The target is a DUF218 domain-containing protein from Streptomycetaceae. Its binding site consists mostly of loops, with a short strand and a few helical residues, and it mixes aromatic and proline surfaces with charges of both signs.

Target sequence: MRIGRPRLPRTVRGRRRLVRGVVGACVLALLPSTWLYVSTADRLRTAADVPRTEVAVVFGAGLWKGGPSPYLARRLDAAAGLYRAGRIKAVLVTGDNSREDYDEPSAMRAYLSRHGVPAGRIVSDYAGFDTWDSCVRARRIFGVRQAVLISQTFHIRRAVALCEAAGVSSYGLGVDDKHDATWYYGSTREVFAAGKAALDATFHPSPEFLGPRERGVQRALASAP

The starting design is a helical minibinder of 63 residues: MTFKEFLREYLREHGHTSEEAFYDYPFNAQEYIRYLIKQFLNGDTDNSEEYYKRLILEELDRH

In silico complex, binder last:
Amino acid sequence: MRIGRPRLPRTVRGRRRLVRGVVGACVLALLPSTWLYVSTADRLRTAADVPRTEVAVVFGAGLWKGGPSPYLARRLDAAAGLYRAGRIKAVLVTGDNSREDYDEPSAMRAYLSRHGVPAGRIVSDYAGFDTWDSCVRARRIFGVRQAVLISQTFHIRRAVALCEAAGVSSYGLGVDDKHDATWYYGSTREVFAAGKAALDATFHPSPEFLGPRERGVQRALASAP
Amino acid sequence: MTFKEFLREYLREHGHTSEEAFYDYPFNAQEYIRYLIKQFLNGDTDNSEEYYKRLILEELDRH
């Protein structure tokens, strides 16, 4: 005959406290993602139904040997397509140049030029180190008041929410890719990025770098077709 | 004028004889200076070279 031990006070209370803590953490972790989903619901568009807008903003997504990564190339293809269809007049490419051999905006410009966007219609921001910086700099350095934003579907809601908070009236064009491991990794990271986005949208931190105001977008809009 | 030519000029004005001194600066200072030079050279700016130069020298002096 075996004698059972009481485990109720320590085990039961510890388990309930752990479960409540885990559930509470999950709820708090999902609040920013829910906010992104709800606040951007009426701003997402496809290439077919995006309104005519003067400026497209293309966010960086990394370089590979020989040029833009496949993700970045798909964003740039969408921008070039909008330009050729007369839906936009200028493209602001934003990314970083963290090393001498790594220069996203220059690579994005070269790609767009090869795909039918005149050089005078392409404007580069060399200090788009994150989505918030790109949005604030688009507004304050480049004077963009309205734009179509171009990124992957897993990022586009955050891009729209942040650019709206920075004062850029925005539509989001999410480009689709295969839902492979890279896509699911990016989507998982976006849950954590949503928290940062809520803080940026609330507190409006200054961009990493402030520089002189630039008239490149205004000049690109004034260029003859 | 190339990126390296600008960098070399501004380092010399700050008292360095070699552009390799640039790589002893903190990484975020290197990024900022690279941004300023590239935005001036390739960013189709109406701002003067003197304005960009002042920003670059101020950043070098901060360190």

All structures and outcomes here are computed predictions, untested by experiment. Residues numbered up to 63 below are the binder's, and those from 97 upward are the target's. The binder's third helix lies against target Y126 and F209, the following loop meets R213 through R219, and the fourth helix covers P212. Each round alters the template, meaning the best design so far.

The first round makes L36K in the third helix, where leucine only grazes target P212. Our model estimates that the change diminishes binding. The variant has no reliable placement on the target, perhaps because a charge is poorly accommodated beside the nonpolar proline ring.

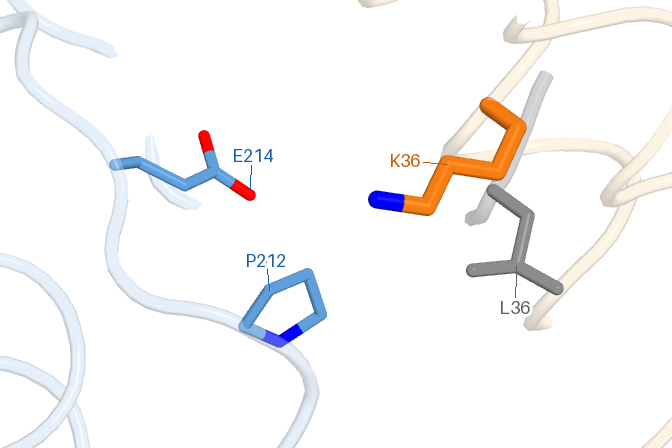
L36K near target P212 and E214, with the old side chain gray, the new one orange and target residues blue. These views use one predicted model apiece and draw its polar contacts as dashes; some don't hold up in repeat predictions, and the text doesn't count them.

E49K reverses a charge on the fourth helix, at a position with no lasting target contact. According to the prediction, the variant binds worse than the template. Its bound arrangement is uncertain, and the contacts do not explain the loss.

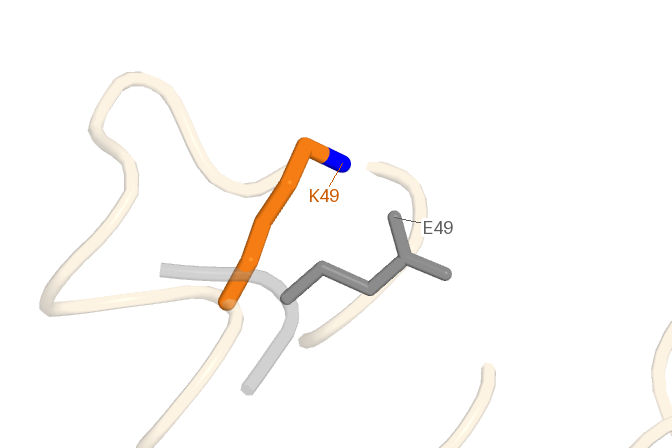
E49K laid onto the template's pose, with no target residue close enough to draw.

Y35H and D46L come together. Y35, on the third helix, sits among target Y126, A127, F209 and G211 and hydrogen-bonds to R137, while loop residue D46 forms salt bridges with R215 and R219. The computed binding call is a loss, with no dependable complex. Histidine probably fills less of the tyrosine's space, and leucine cannot pair with arginines, but either change could be responsible.

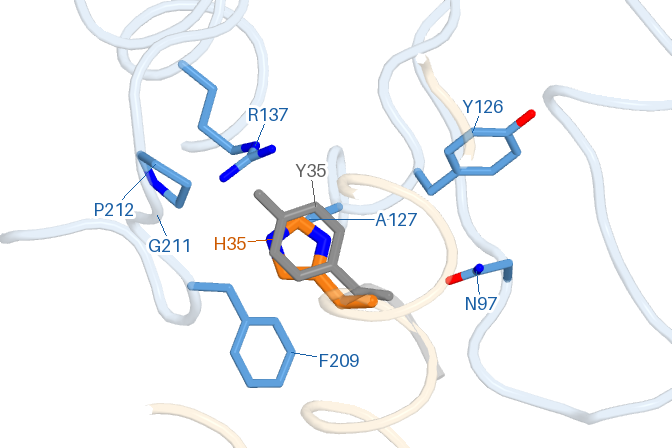
Y35H among target Y126, A127, R137 and F209.

The next round pairs N47L with Y52D. Loop residue N47 hydrogen-bonds to the backbone of target R213, and Y52, on the fourth helix, rests on P212 and bonds to E214. The predicted effect is to weaken binding, and no clear binding mode emerges. Leucine cannot make the asparagine's hydrogen bond, and aspartate may be repelled by E214.

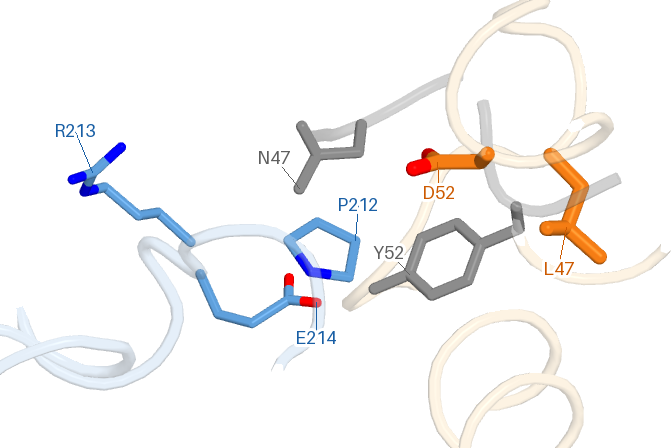
N47L and Y52D laid onto the template's pose beside target P212, R213 and E214.

Y35W and Y52F exchange two tyrosines for other aromatics, one at target R137 and the other at P212 and E214. Our model estimates that the pair diminishes binding, and it cannot place the variant with confidence. Both hydroxyls are gone, and tryptophan may be the wrong shape for the space around position 35.

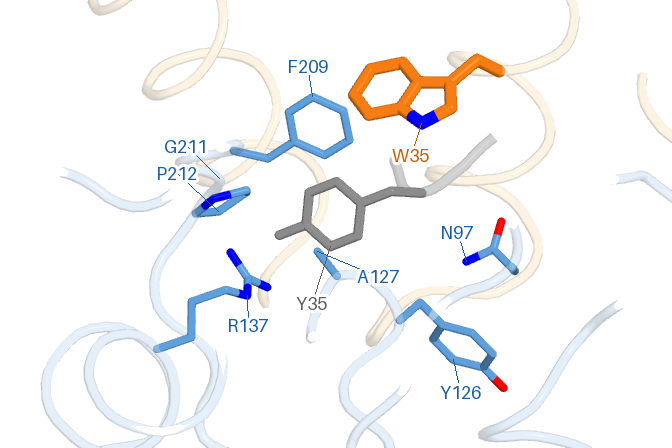
Y35W laid onto the template's pose among target Y126, R137 and F209.

E31K and N42S, still made on the starting design, alter the third helix where E31 touches target F209 and N42 touches Y126. According to the prediction, this variant binds far better, and it becomes the template. K31 contacts S98, F129 and F209 and forms a salt bridge with E208. S42 stays against Y126, and binder D44 gains a salt bridge to R109. Replacing a negative charge with a positive one near E208 is the likeliest explanation, although the serine's share is not separated.

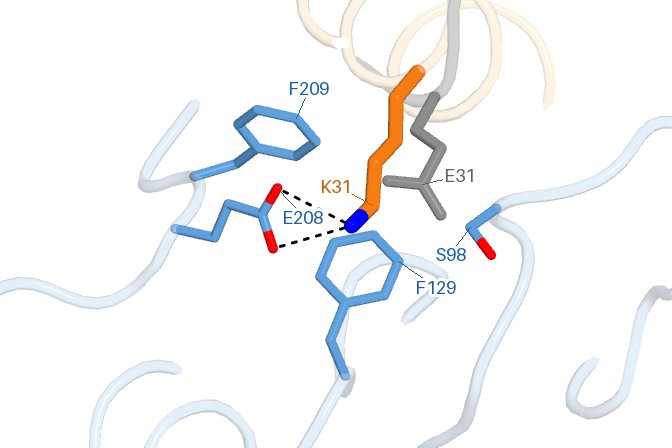
E31K with target S98, F129, E208 and F209.

R34Y replaces a third-helix arginine lying along target R99 and E100, and Y51L replaces a fourth-helix tyrosine on P212. The modelled binding call is a loss. Y34 touches S98, R99 and E100 and makes a backbone hydrogen bond to N97, while L51 still meets P212. However, binder K4 loses its salt bridge to E100 and Y23 its hydrogen bond there, suggesting that the new packing does not repay the polar contacts given up.

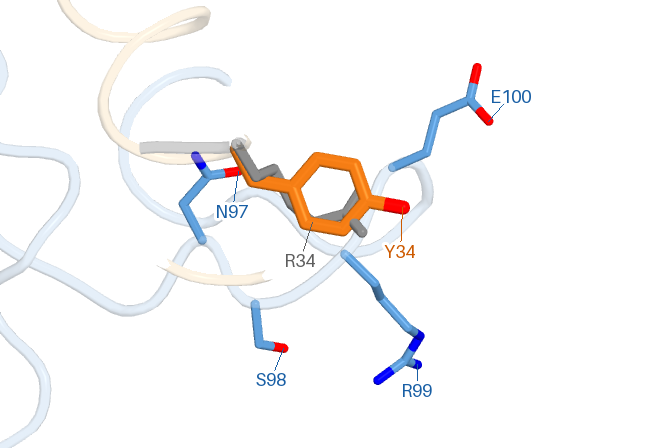
R34Y against target N97, S98, R99 and E100.

N28R and Y52I follow. N28, on the third helix, only brushes target E208 and F209, whereas Y52 engages P212 and E214. The expected effect is to strengthen binding, and both changes enter the template. R28 forms a salt bridge with E208 and lies against F209, while I52 scarcely reaches P212. The longer, positive side chain plausibly supplies the gain, and the tyrosine's bond to E214 appears dispensable in this setting.

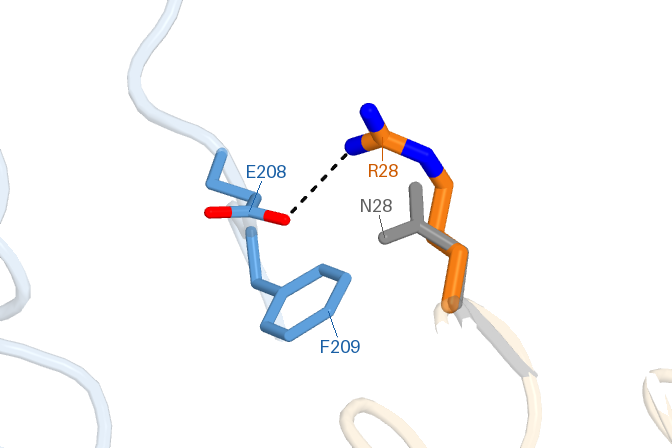
N28R beside target E208 and F209.

R28L replaces that arginine at target E208 and F209, and S42W enlarges the serine next to Y126. Our model estimates that these changes greatly diminish binding. No trustworthy complex is found. Leucine forfeits the charge pairing, and tryptophan may be too bulky for a position where serine and asparagine both fit.

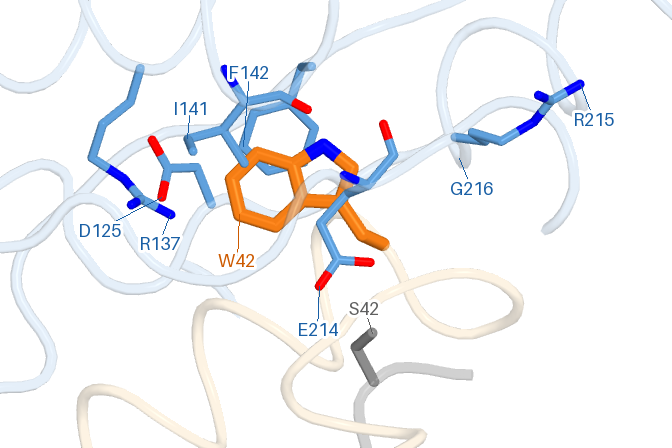
S42W laid onto the template's pose near target D125, R137, F142 and E214.

Y32R and D44Y are tried together. Y32, on the third helix, leans on target F209. Loop residue D44 pairs with R109, touches V123, bonds to the backbone of S124 and uses its own backbone to bond to R219. According to the prediction, the variant binds far worse than the template, and its position is unresolved. Lost aromatic packing at 32 and crowding at 44 are both possible causes.

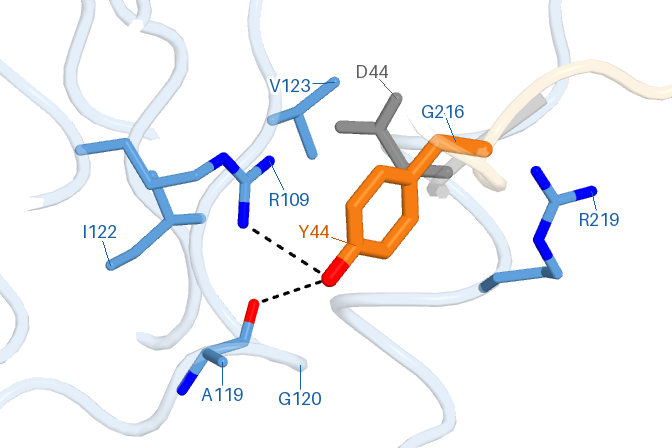
D44Y near target R109, I122, V123 and R219.

K4M removes a first-helix lysine paired with target E100, and D44N neutralizes the aspartate paired with R109. The computed binding call is essentially no change, so the template stays. M4 makes no persistent contact, while N44 hydrogen-bonds to R109 and keeps V123 and R219. Elsewhere, binder F27 gains contact with S98, and R28 loses its salt bridge to E208. These salt bridges seem individually modest, or their loss is compensated.

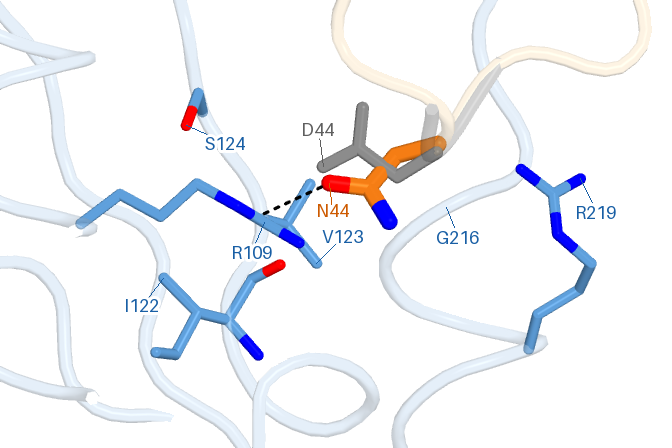
D44N with target R109, V123, S124 and R219.

R28V and K31Y replace both basic residues that pair with target E208 and lie against F209. The predicted effect is to weaken binding severely, leaving no credible docked arrangement. Since the preceding round tolerates losing the bridge from R28, the trouble may lie in removing both positive charges, or in disturbing the lysine's fit against S98 and F129.

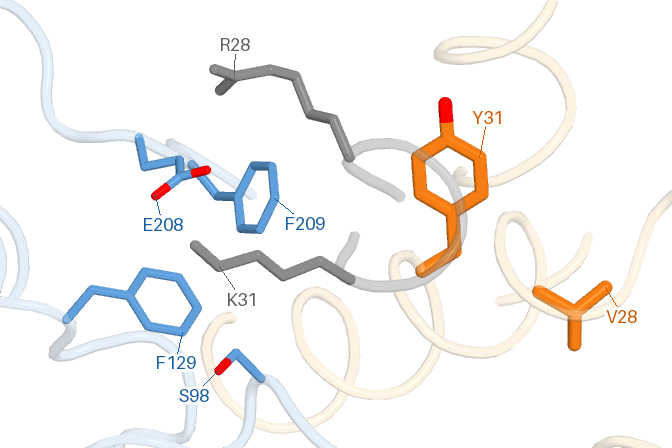
K31Y and R28V laid onto the template's pose by target S98, F129, E208 and F209.

Q39M comes with T45Y. Q39, on the third helix, hydrogen-bonds to the target backbone at S124 and Y126, and loop residue T45 bonds to E214. Our model estimates that the pair sharply diminishes binding. M39 still touches Y126 and Y45 touches E214, but the hydrogen bonds vanish, as does the salt bridge from R28 to E208. Methionine resembles glutamine in size but lacks its amide, so it may cover polar backbone groups without satisfying them.

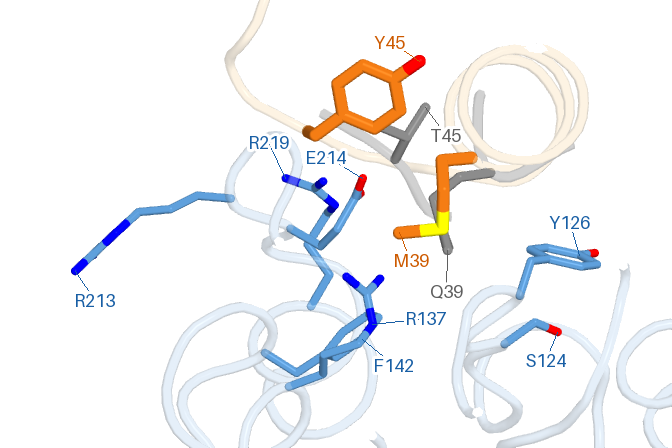
Q39M and T45Y with target S124, Y126 and E214.

Y10V shortens a first-helix side chain that has no regular contact with the target. According to the prediction, the variant binds better than the template, and the change is carried forward. V10 makes no regular contact either, so the interface offers no explanation, though an effect on the binder's own fold is conceivable.

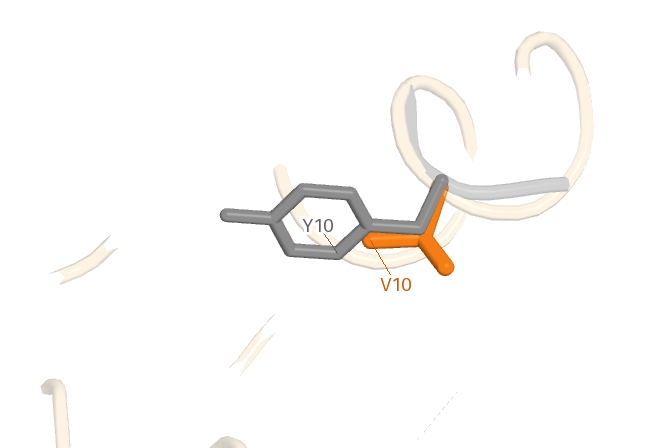
Y10V, with no target residue near enough to show.

K38H is combined with D44Y. K38, on the third helix, forms a salt bridge with target D103 and lies against N97 and Y126, while D44 links R109 and the S124 backbone. The modelled binding call is a large loss. H38 keeps the packing but not the salt bridge. Y44 rests on R109 and bonds to the backbone of A119 and G120 in place of S124. Giving up charge pairs at both positions probably outweighs these new contacts.

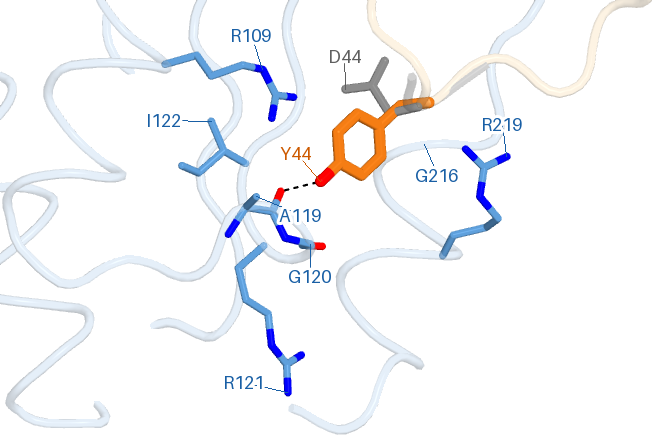
D44Y beside target R109, A119, G120 and R219.

R34Q and K38I remove two positive charges from the third helix, where R34 lies along target N97, R99 and E100 and K38 pairs with D103. The expected effect is to weaken binding greatly. Q34 hardly reaches the target loop, I38 retains only Y126, and the polar links from Y23 to E100 and K31 to E208 also disappear. The loop's acidic residues appear to favor long, basic partners.

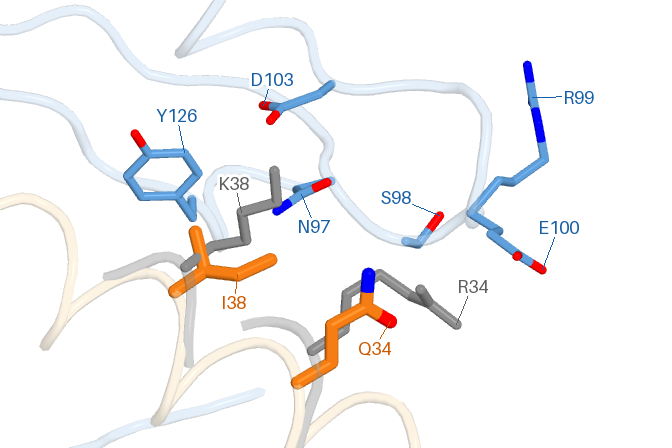
R34Q and K38I facing target N97, R99, E100, D103 and Y126.

E20R alters a second-helix residue without stable target contacts, and D44Q replaces the aspartate at target R109 and S124 with a longer amide. Our model estimates that binding is about unchanged, and the template is kept. R20 finds no steady partner. Q44 gives up R109 but bonds to the backbone of I122 and S124 and retains V123 and R219, which suggests that hydrogen bonding can stand in for charge here.

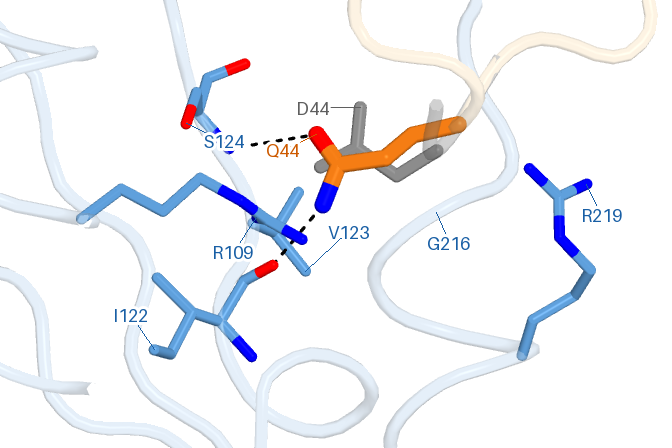
D44Q with target R109, I122, V123 and S124.

D44Q is then paired with N47Y, replacing both the aspartate at target R109 and the loop asparagine that bonds to E214 and the R213 backbone. According to the prediction, this variant binds worse than the template. Q44 keeps V123, S124 and R219, but Y47 merely rests on P212, and binder T45 loses its bond to E214. Because D44Q is tolerated alongside E20R, suspicion falls on N47Y and the lost hydrogen bonds.

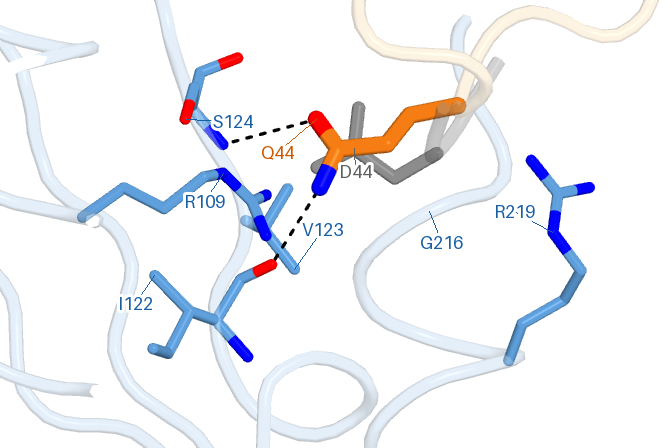
D44Q near target V123, S124 and R219.

The best design overall carries Y10V, N28R, E31K, N42S and Y52I. It is predicted to bind far better than the start, with a confidently modelled interface.

Final sequence: MTFKEFLREVLREHGHTSEEAFYDYPFRAQKYIRYLIKQFLSGDTDNSEEYIKRLILEELDRH

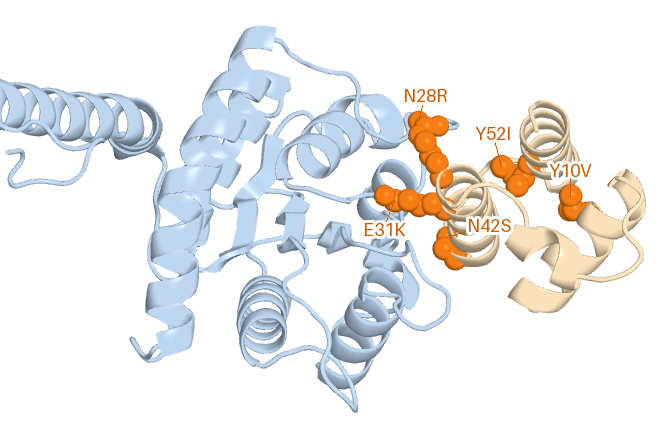
The whole final complex, with the target pale blue, the binder pale orange and side chains that differ from the start as orange spheres.

The predictions favor a binder whose third helix carries most of the interface, although paired changes leave many individual preferences as inferences. Long, basic side chains suit positions 28 and 31, beside target E208 and F209, and positions 34 and 38, along the loop from N97 to D103. Tyrosines at 32 and 35 supply aromatic packing, leucine at 36 meets P212, glutamine at 39 bonds to the target backbone, and a small residue at 42 fits beside Y126.

In the following loop, the predictions favor polar side chains: aspartate or an amide at 44, hydrogen-bonding residues at 45 and 47, and an acid at 46 facing target R215 and R219. Valine is preferred to tyrosine at 10, and glutamate to lysine at 49, for reasons the contacts do not reveal. The changes to avoid are bulky aromatics at 42 or in the loop, lysine at 36, removal of the positive charges facing E208 and D103, and the exchange of hydrogen bonds to the target backbone for packing alone.